The target was sporulation initiation phosphotransferase F from Bacillus subtilis.

Target sequence: MMNEKILIVDDQYGIRILLNEVFNKEGYQTFQAANGLQALDIVTKERPDLVLLDMKIPGMDGIEILKRMKVIDENIRVIIMTAYGELDMIQESKELGALTHFAKPFDIDEIRDAVKKYLPLKSN

Starting antibody Fv, with heavy (HC) and light (LC) chains each numbered sequentially: VH: QVQLVQSGAEVKKPGASVKVSCKAFGYTFTPGSMHWVRQAPGQGLEWVGWINPLFGVTNYAQKFQGRVTMTRDTSISTAYMELSRLRSDDTAVYYCARKIVSEEPRYIWGQGTMVTVSS VL: DIQMTQSPSSVSASVGDRVTIACRASESRRTYFNWYQQRPGKAPQLLIYAASNLASGVPSRFSGSGSGTDFTLTINSLQPEDFATYYCQQTKGNVWTFGGGTKLEIK

Predicted starting complex, target first:
Amino acid sequence: MMNEKILIVDDQYGIRILLNEVFNKEGYQTFQAANGLQALDIVTKERPDLVLLDMKIPGMDGIEILKRMKVIDENIRVIIMTAYGELDMIQESKELGALTHFAKPFDIDEIRDAVKKYLPLKSN
Amino acid sequence: QVQLVQSGAEVKKPGASVKVSCKAFGYTFTPGSMHWVRQAPGQGLEWVGWINPLFGVTNYAQKFQGRVTMTRDTSISTAYMELSRLRSDDTAVYYCARKIVSEEPRYIWGQGTMVTVSS
Amino acid sequence: DIQMTQSPSSVSASVGDRVTIACRASESRRTYFNWYQQRPGKAPQLLIYAASNLASGVPSRFSGSGSGTDFTLTINSLQPEDFATYYCQQTKGNVWTFGGGTKLEIK
């Protein structure tokens, strides 16, 4: 079944599984990465349509990952997840083409609605 | 307001090279790619290739491999396309264009540069 | 590599007519499928994105639809300013592929 593809990048297993279940139930094809290297590998191989990118993964420069994803595929939609009050990171991400952002802890319904807005499924 | 302004028309002989410039005005030059597309008189649109201005990474259509070189100068927000060993069927209008990914994607095109190759 | 077959290559129609232009892609996802309008002597301009969404400022007489690998552009109630060439386009990664174009001539 070939549906719109979402990559979830977060080092916290519970968050990845929660978001994965939410978007699978909505009808998206989902992929998960725990770090930046895994994320770039999946972007190269699977070409996801949208990436939910946690900017606060230890040992990972989220801005650099965002830049590299856009070099691999300019079409990728990126929504970042960050800590409350990270205004400079949010601004830099938007300048690099991030669509919007969410602070942790986030409202699942708000993330679901944003994903549906930026990557609508055709039918149902 | 994002705008792409290209260099002026060129007339070249077969075997020469041409270098077309594309200057970006407005918000941002470096994120996303700059594409080059050509259109021979009375013909359709043909993708030539792209360059990512941030890292200088390029990808060229197979037809142009070995004859096209795309570069940029980020200090003046300008992308370049150089086509070598010109022949008469390279006569075309050459466009630069970019896609801005957003809720409503935008495609910004330069005005085109006519390159005429004739003996 | 993606191949795009656009038909017809040209069409003549009268003001007020409905015109349908077709594009078949060898592989496609709706999200990356676009239609462009190109007026004589001008650069192409985005008309429809993601198969069915009107670009800003585009009149509602234009509509796009499609499923799988078959896509259509429809112009309801053709106007004199609609004289132009129309191209389908698909992007995959950083590669752009265009259909062969449809020249719309108004009688």

All structures were computed, and the binding changes describe how a model rated each predicted interface, with nothing measured.

The first variant, HC P31->V / HC K99->F, was predicted to improve binding greatly over the start. HC V31 lay against target L96, as the proline had. HC F99 traded the lysine's hydrogen bond to target N75 for packing against E74 and N75, and HC S33 gained a hydrogen bond to target E74. An aromatic face may fit this loop better than a flexible cation, although the edits were not separated. This variant became the reference.

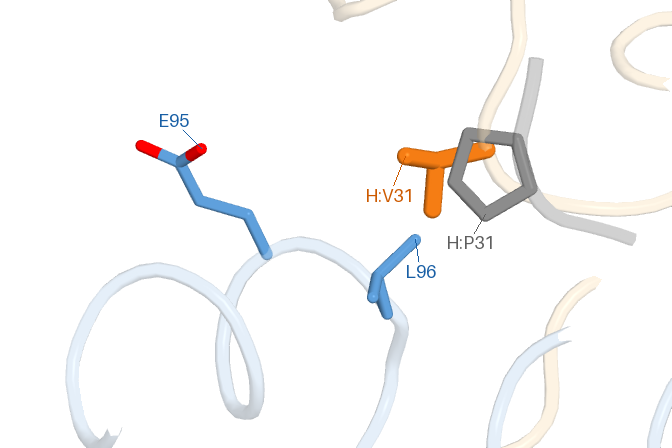
HC P31->V beside target E95 and L96, with the old side chain in gray, the new one in orange and target residues in blue. Each close-up shows one of several predicted models, with close polar atoms joined by dashes; the text follows the consensus of the predictions, so the two can differ.

HC V101->L / LC T31->L was expected to enhance affinity. HC L101 kept the backbone hydrogen bond to target K70 and the packing against N75 and R77. LC L31 settled against target R77, which the threonine had only grazed, so the leucines may enclose the arginine's aliphatic stem more fully. Both edits were carried forward.

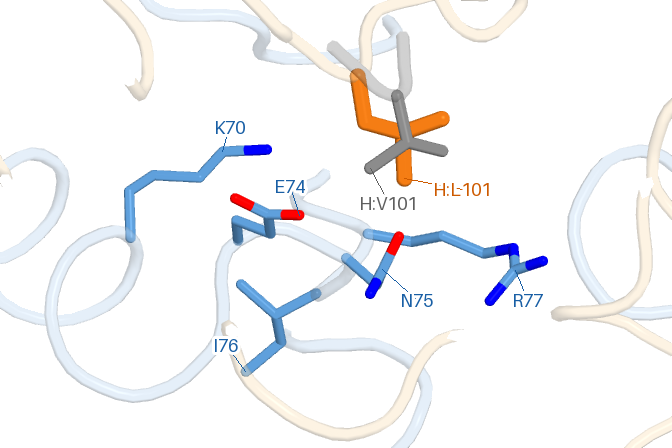
HC V101->L with target K70, E74, N75, I76 and R77.

HC F55->Y / HC R106->K was predicted to be neutral. The tyrosine retained the ring contacts with target K67, R68 and V71 and added a hydrogen bond to E64, while neither residue at HC 106 engaged the target steadily. Shifts elsewhere, including loss of the LC L31 contact with target R77, may have offset the new bond. The reference was unchanged.

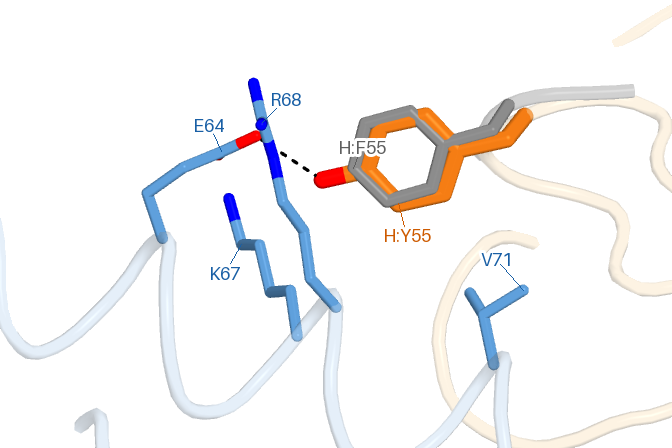
HC F55->Y with target E64, K67, R68 and V71.

HC F55->Y / LC K92->E was a slightly better predicted binder. The tyrosine hydroxyl again reached E64 on the target helix. LC E92 brushed target N75, where the lysine had made no lasting contact, and LC G93 gained a main-chain hydrogen bond with target E74. Either edit could account for the small gain, and both entered the reference.

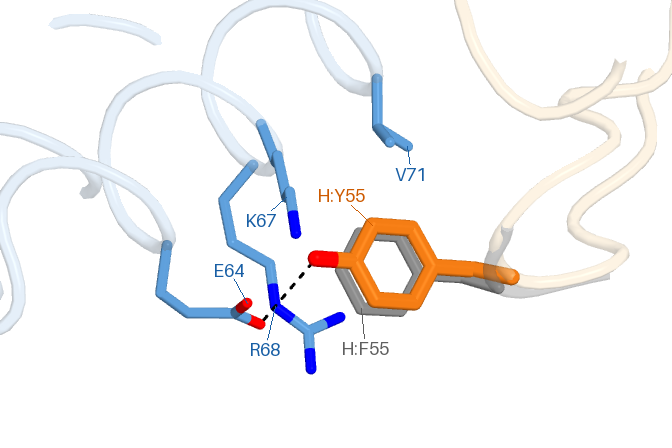
HC F55->Y against the target helix at E64, K67, R68 and V71.

HC L101->Q / HC S102->N was predicted to impair binding slightly and was not kept. The glutamine preserved the backbone bond to target K70 and the contact with N75 but no longer rested on R77. HC N102, like the serine, only skimmed target G97 and L99. Target D49 also lost its salt bridge to LC R29 and its hydrogen bond to LC Y32, which may have contributed.

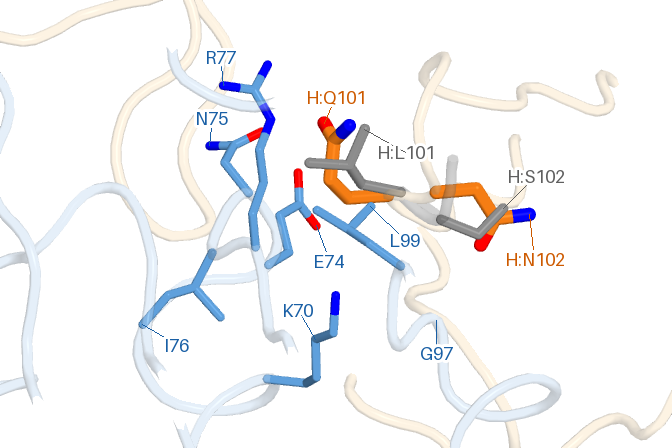
HC L101->Q / HC S102->N with target K70, E74 to R77, G97 and L99.

With LC R30->S / LC T91->P, predicted binding was about the same, and the reference stood. LC 30 had no stable target contact before or after. The proline, lacking a hydroxyl, replaced the threonine's hydrogen bond to target N75 with packing. Target E74 lost bonds to LC G93 and LC W96 but gained others to HC W50 and LC N94, apparently an even exchange.

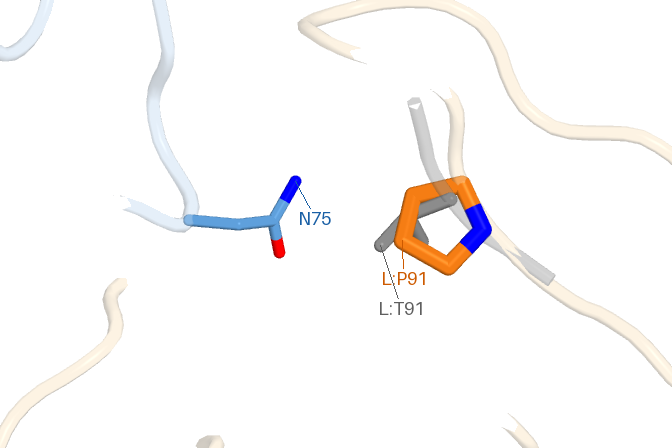
LC T91->P beside target N75.

HC V31->R / HC S33->R was expected to reduce affinity sharply. HC R31 still touched target L96 and added salt bridges to E92 and E95. HC R33 replaced the serine's hydrogen bond to target E74 with a salt bridge and bonded to the backbone of V71 and I72. However, HC W50 and HC N52 came off target V71, and HC L54 off target K67. The long arginines probably displaced CDR-H2 from the helix, costing more than the charge pairs returned. Neither was retained.

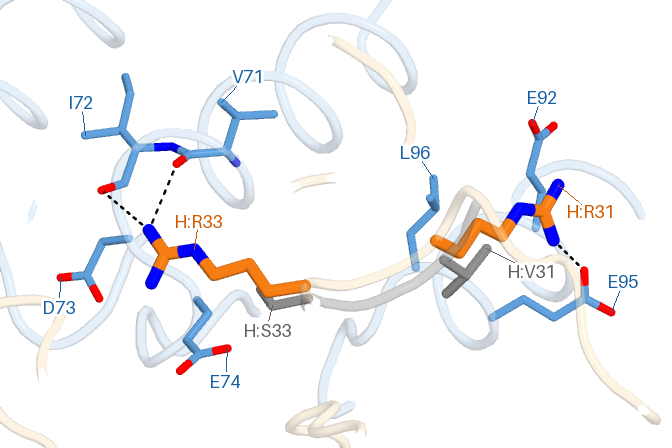
HC V31->R / HC S33->R with target V71 to E74, E92, E95 and L96.

HC Y55->F / HC I100->F left predicted binding essentially unchanged and was not adopted. Removing the hydroxyl cost the bond to target E64, while HC F100 pressed against target L96 and G97, which the isoleucine had scarcely reached. The added packing may have balanced the missing bond.

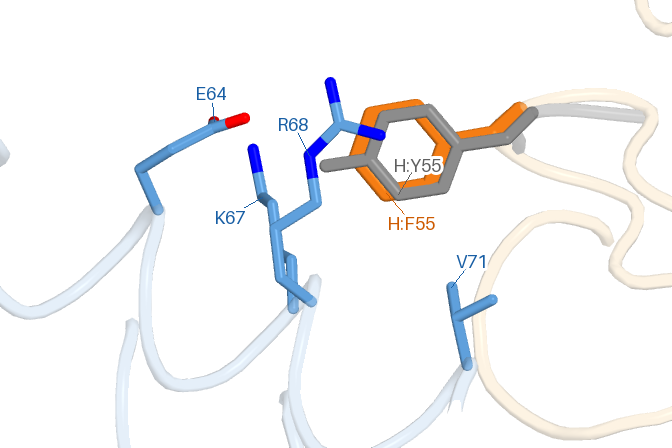
HC Y55->F with target E64, K67, R68 and V71.

HC N52->Y / LC G93->K was a slightly poorer predicted binder and was set aside. HC Y52 stayed on target V71. LC K93 reached target T44, R47 and D73 and kept the backbone bond to N75, but lacked the glycine's main-chain bond with E74. Some CDR-H2 packing was lost, and LC R29 moved near target K5 and R47, where repulsion may have helped cancel the gains.

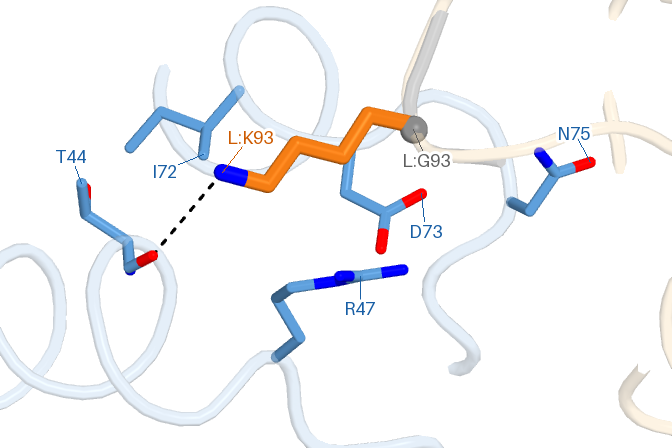
LC G93->K with target T44, R47, I72, D73 and N75.

HC W50->H / LC R30->K was predicted to be deleterious. The smaller histidine gave up the tryptophan's contact with target V71. Unlike the arginine, LC K30 engaged target N3 and E4 and formed a salt bridge with D49, but LC R29 and LC Y32 lost their bonds to that aspartate. The lysine thus seemed to replace existing interactions while coverage of the helix shrank. The reference was kept.

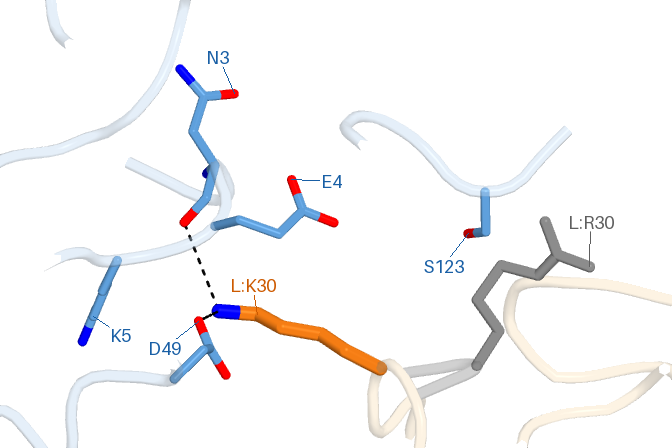
LC R30->K with target N3, E4, K5, D49 and S123.

For HC S33->A / HC L101->Q, the expectation was reduced affinity, and neither edit was carried forward. Alanine could not supply the serine's hydrogen bond to target E74. The glutamine remained against target N75 and R77 but lost the backbone bond to K70. Depriving a carboxylate of a donor is a plausible cost, though it cannot be separated from the change at HC 101.

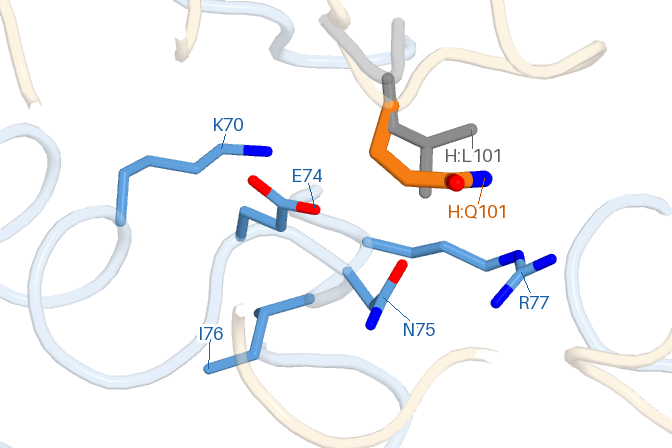
HC L101->Q with target K70, E74, N75, I76 and R77.

HC Y55->F / HC S102->T was predicted to impair binding and was dropped. The bond to target E64 disappeared, and HC T102 stayed as marginal to target G97 and L99 as the serine, apparently offering nothing in return. HC L101 also left target R77, and LC R29 and LC Y32 lost their bonds to target D49.

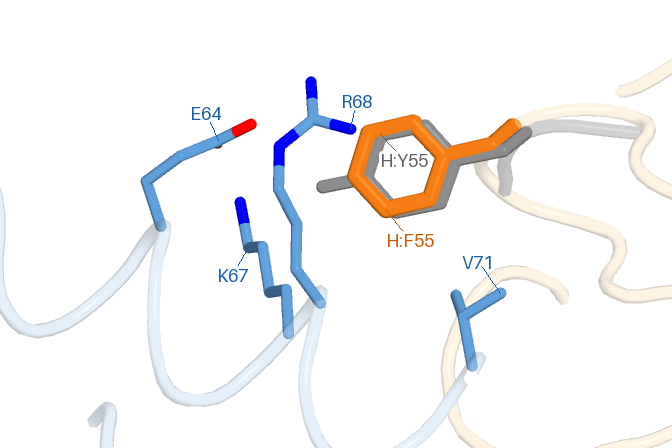
HC Y55->F beside target E64, K67, R68 and V71.

The prediction for HC L101->Q / LC T91->P was neutral, leaving the reference in place. Here the glutamine reproduced the leucine's contacts with target K70, N75 and R77, and the proline again leaned on N75 in place of a hydrogen bond. This suggests that HC 101 can tolerate a polar tip when its backbone bond and packing both survive.

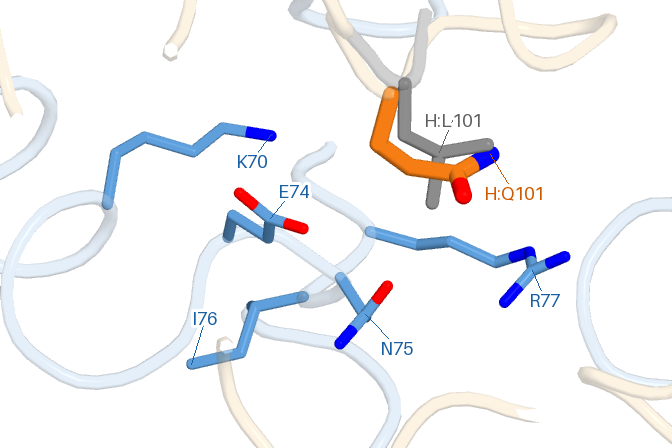
HC L101->Q among target K70 and E74 to R77.

LC T91->Y / LC W96->H gave a poorer predicted binder, which was not kept. The tyrosine lay against target N75 without the threonine's hydrogen bond, while the histidine maintained the tryptophan's bond to target E74. HC W50 left target V71, and the backbone bonds from HC L101 to target K70 and LC G93 to target E74 were lost. Redistributing bulk in CDR-L3 may have shifted how both chains sat.

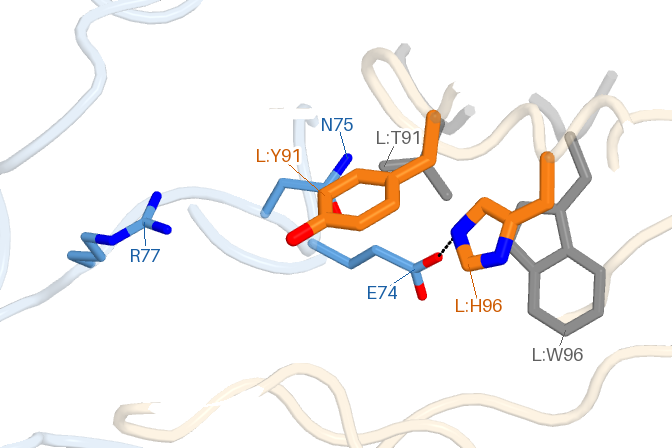
LC T91->Y / LC W96->H with target E74, N75 and R77.

HC F99->K / HC L101->V, which restored the starting residues at both positions, was expected to reduce affinity. The lysine regained its bond to target N75 at the expense of ring packing on E74, and the valine touched N75 and R77 without the backbone bond to K70. HC S33 also lost its bond to target E74, consistent with the phenylalanine helping to seat that glutamate. The reference stayed as it was.

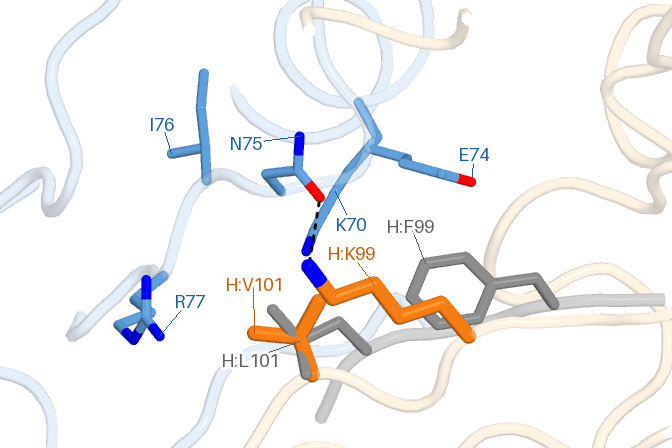
HC F99->K / HC L101->V with target K70 and E74 to R77.

HC Y55->F / LC T91->P was predicted to be deleterious and was not adopted. The phenylalanine kept the helix packing without the bond to target E64, and the proline made a backbone hydrogen bond to target N75 in place of the threonine's bond. HC L101 slipped off target R77, and target D49 lost its bonds to LC R29 and LC Y32. Since the proline had been tolerated in other pairings, the missing HC 55 hydroxyl, or the combination, was the likelier cause.

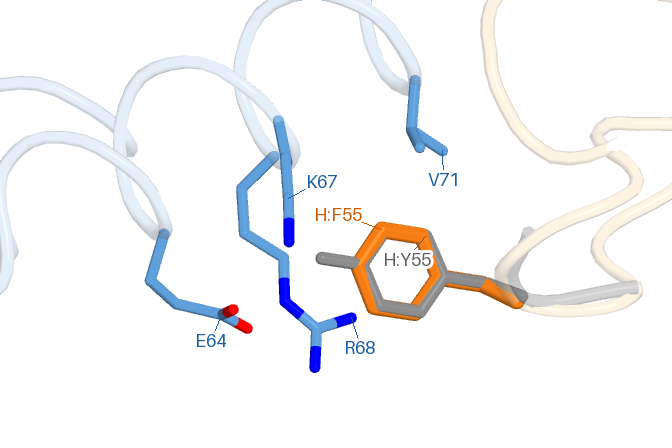
HC Y55->F facing target E64, K67, R68 and V71.

The best design overall was the fourth variant, a far better predicted binder than the start. It carried HC P31->V / HC F55->Y / HC K99->F / HC V101->L / LC T31->L / LC K92->E.

Final sequence: VH: QVQLVQSGAEVKKPGASVKVSCKAFGYTFTVGSMHWVRQAPGQGLEWVGWINPLYGVTNYAQKFQGRVTMTRDTSISTAYMELSRLRSDDTAVYYCARFILSEEPRYIWGQGTMVTVSS VL: DIQMTQSPSSVSASVGDRVTIACRASESRRLYFNWYQQRPGKAPQLLIYAASNLASGVPSRFSGSGSGTDFTLTINSLQPEDFATYYCQQTEGNVWTFGGGTKLEIK

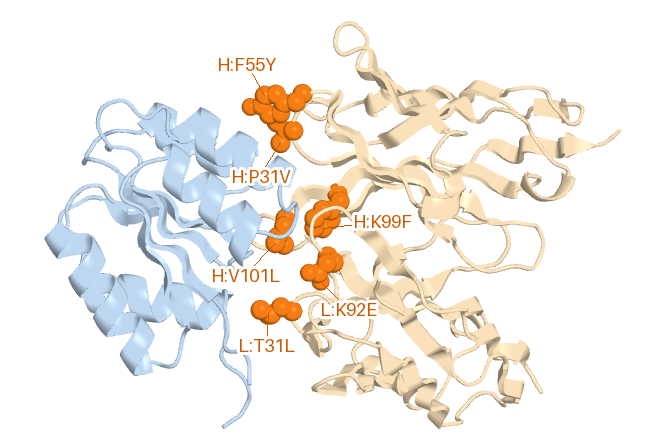
The final complex, with the target in pale blue, the binder in pale orange and side chains that differ from the start as orange spheres.

The predictions favored a binder that enclosed the target loop at E74 and N75 with aromatic surface and uncharged hydrogen-bond donors. HC F99, HC S33, HC H35 and LC W96 surrounded the glutamate, while LC T91 and the LC G93 backbone held the asparagine. Along the target helix from E64 to V71, they favored aromatic packing from HC W50 and HC Y55, with the tyrosine hydroxyl probably adding a modest benefit. Aliphatic side chains suited HC 31 against target L96, and HC 101 and LC 31 against target R77. Target D49 was best served by the positive charge of LC R29 and the hydrogen bond from LC Y32, as every variant that lost both was a poorer predicted binder.

Because the edits came in pairs, these preferences remain inferences. The predictions argued against arginines at HC 31 and HC 33 together, lysine at HC 99, removing the HC 33 hydroxyl, shrinking HC W50, and combining a bulky LC 91 with a smaller LC 96. New salt bridges brought no predicted gain when existing packing on the helix was lost.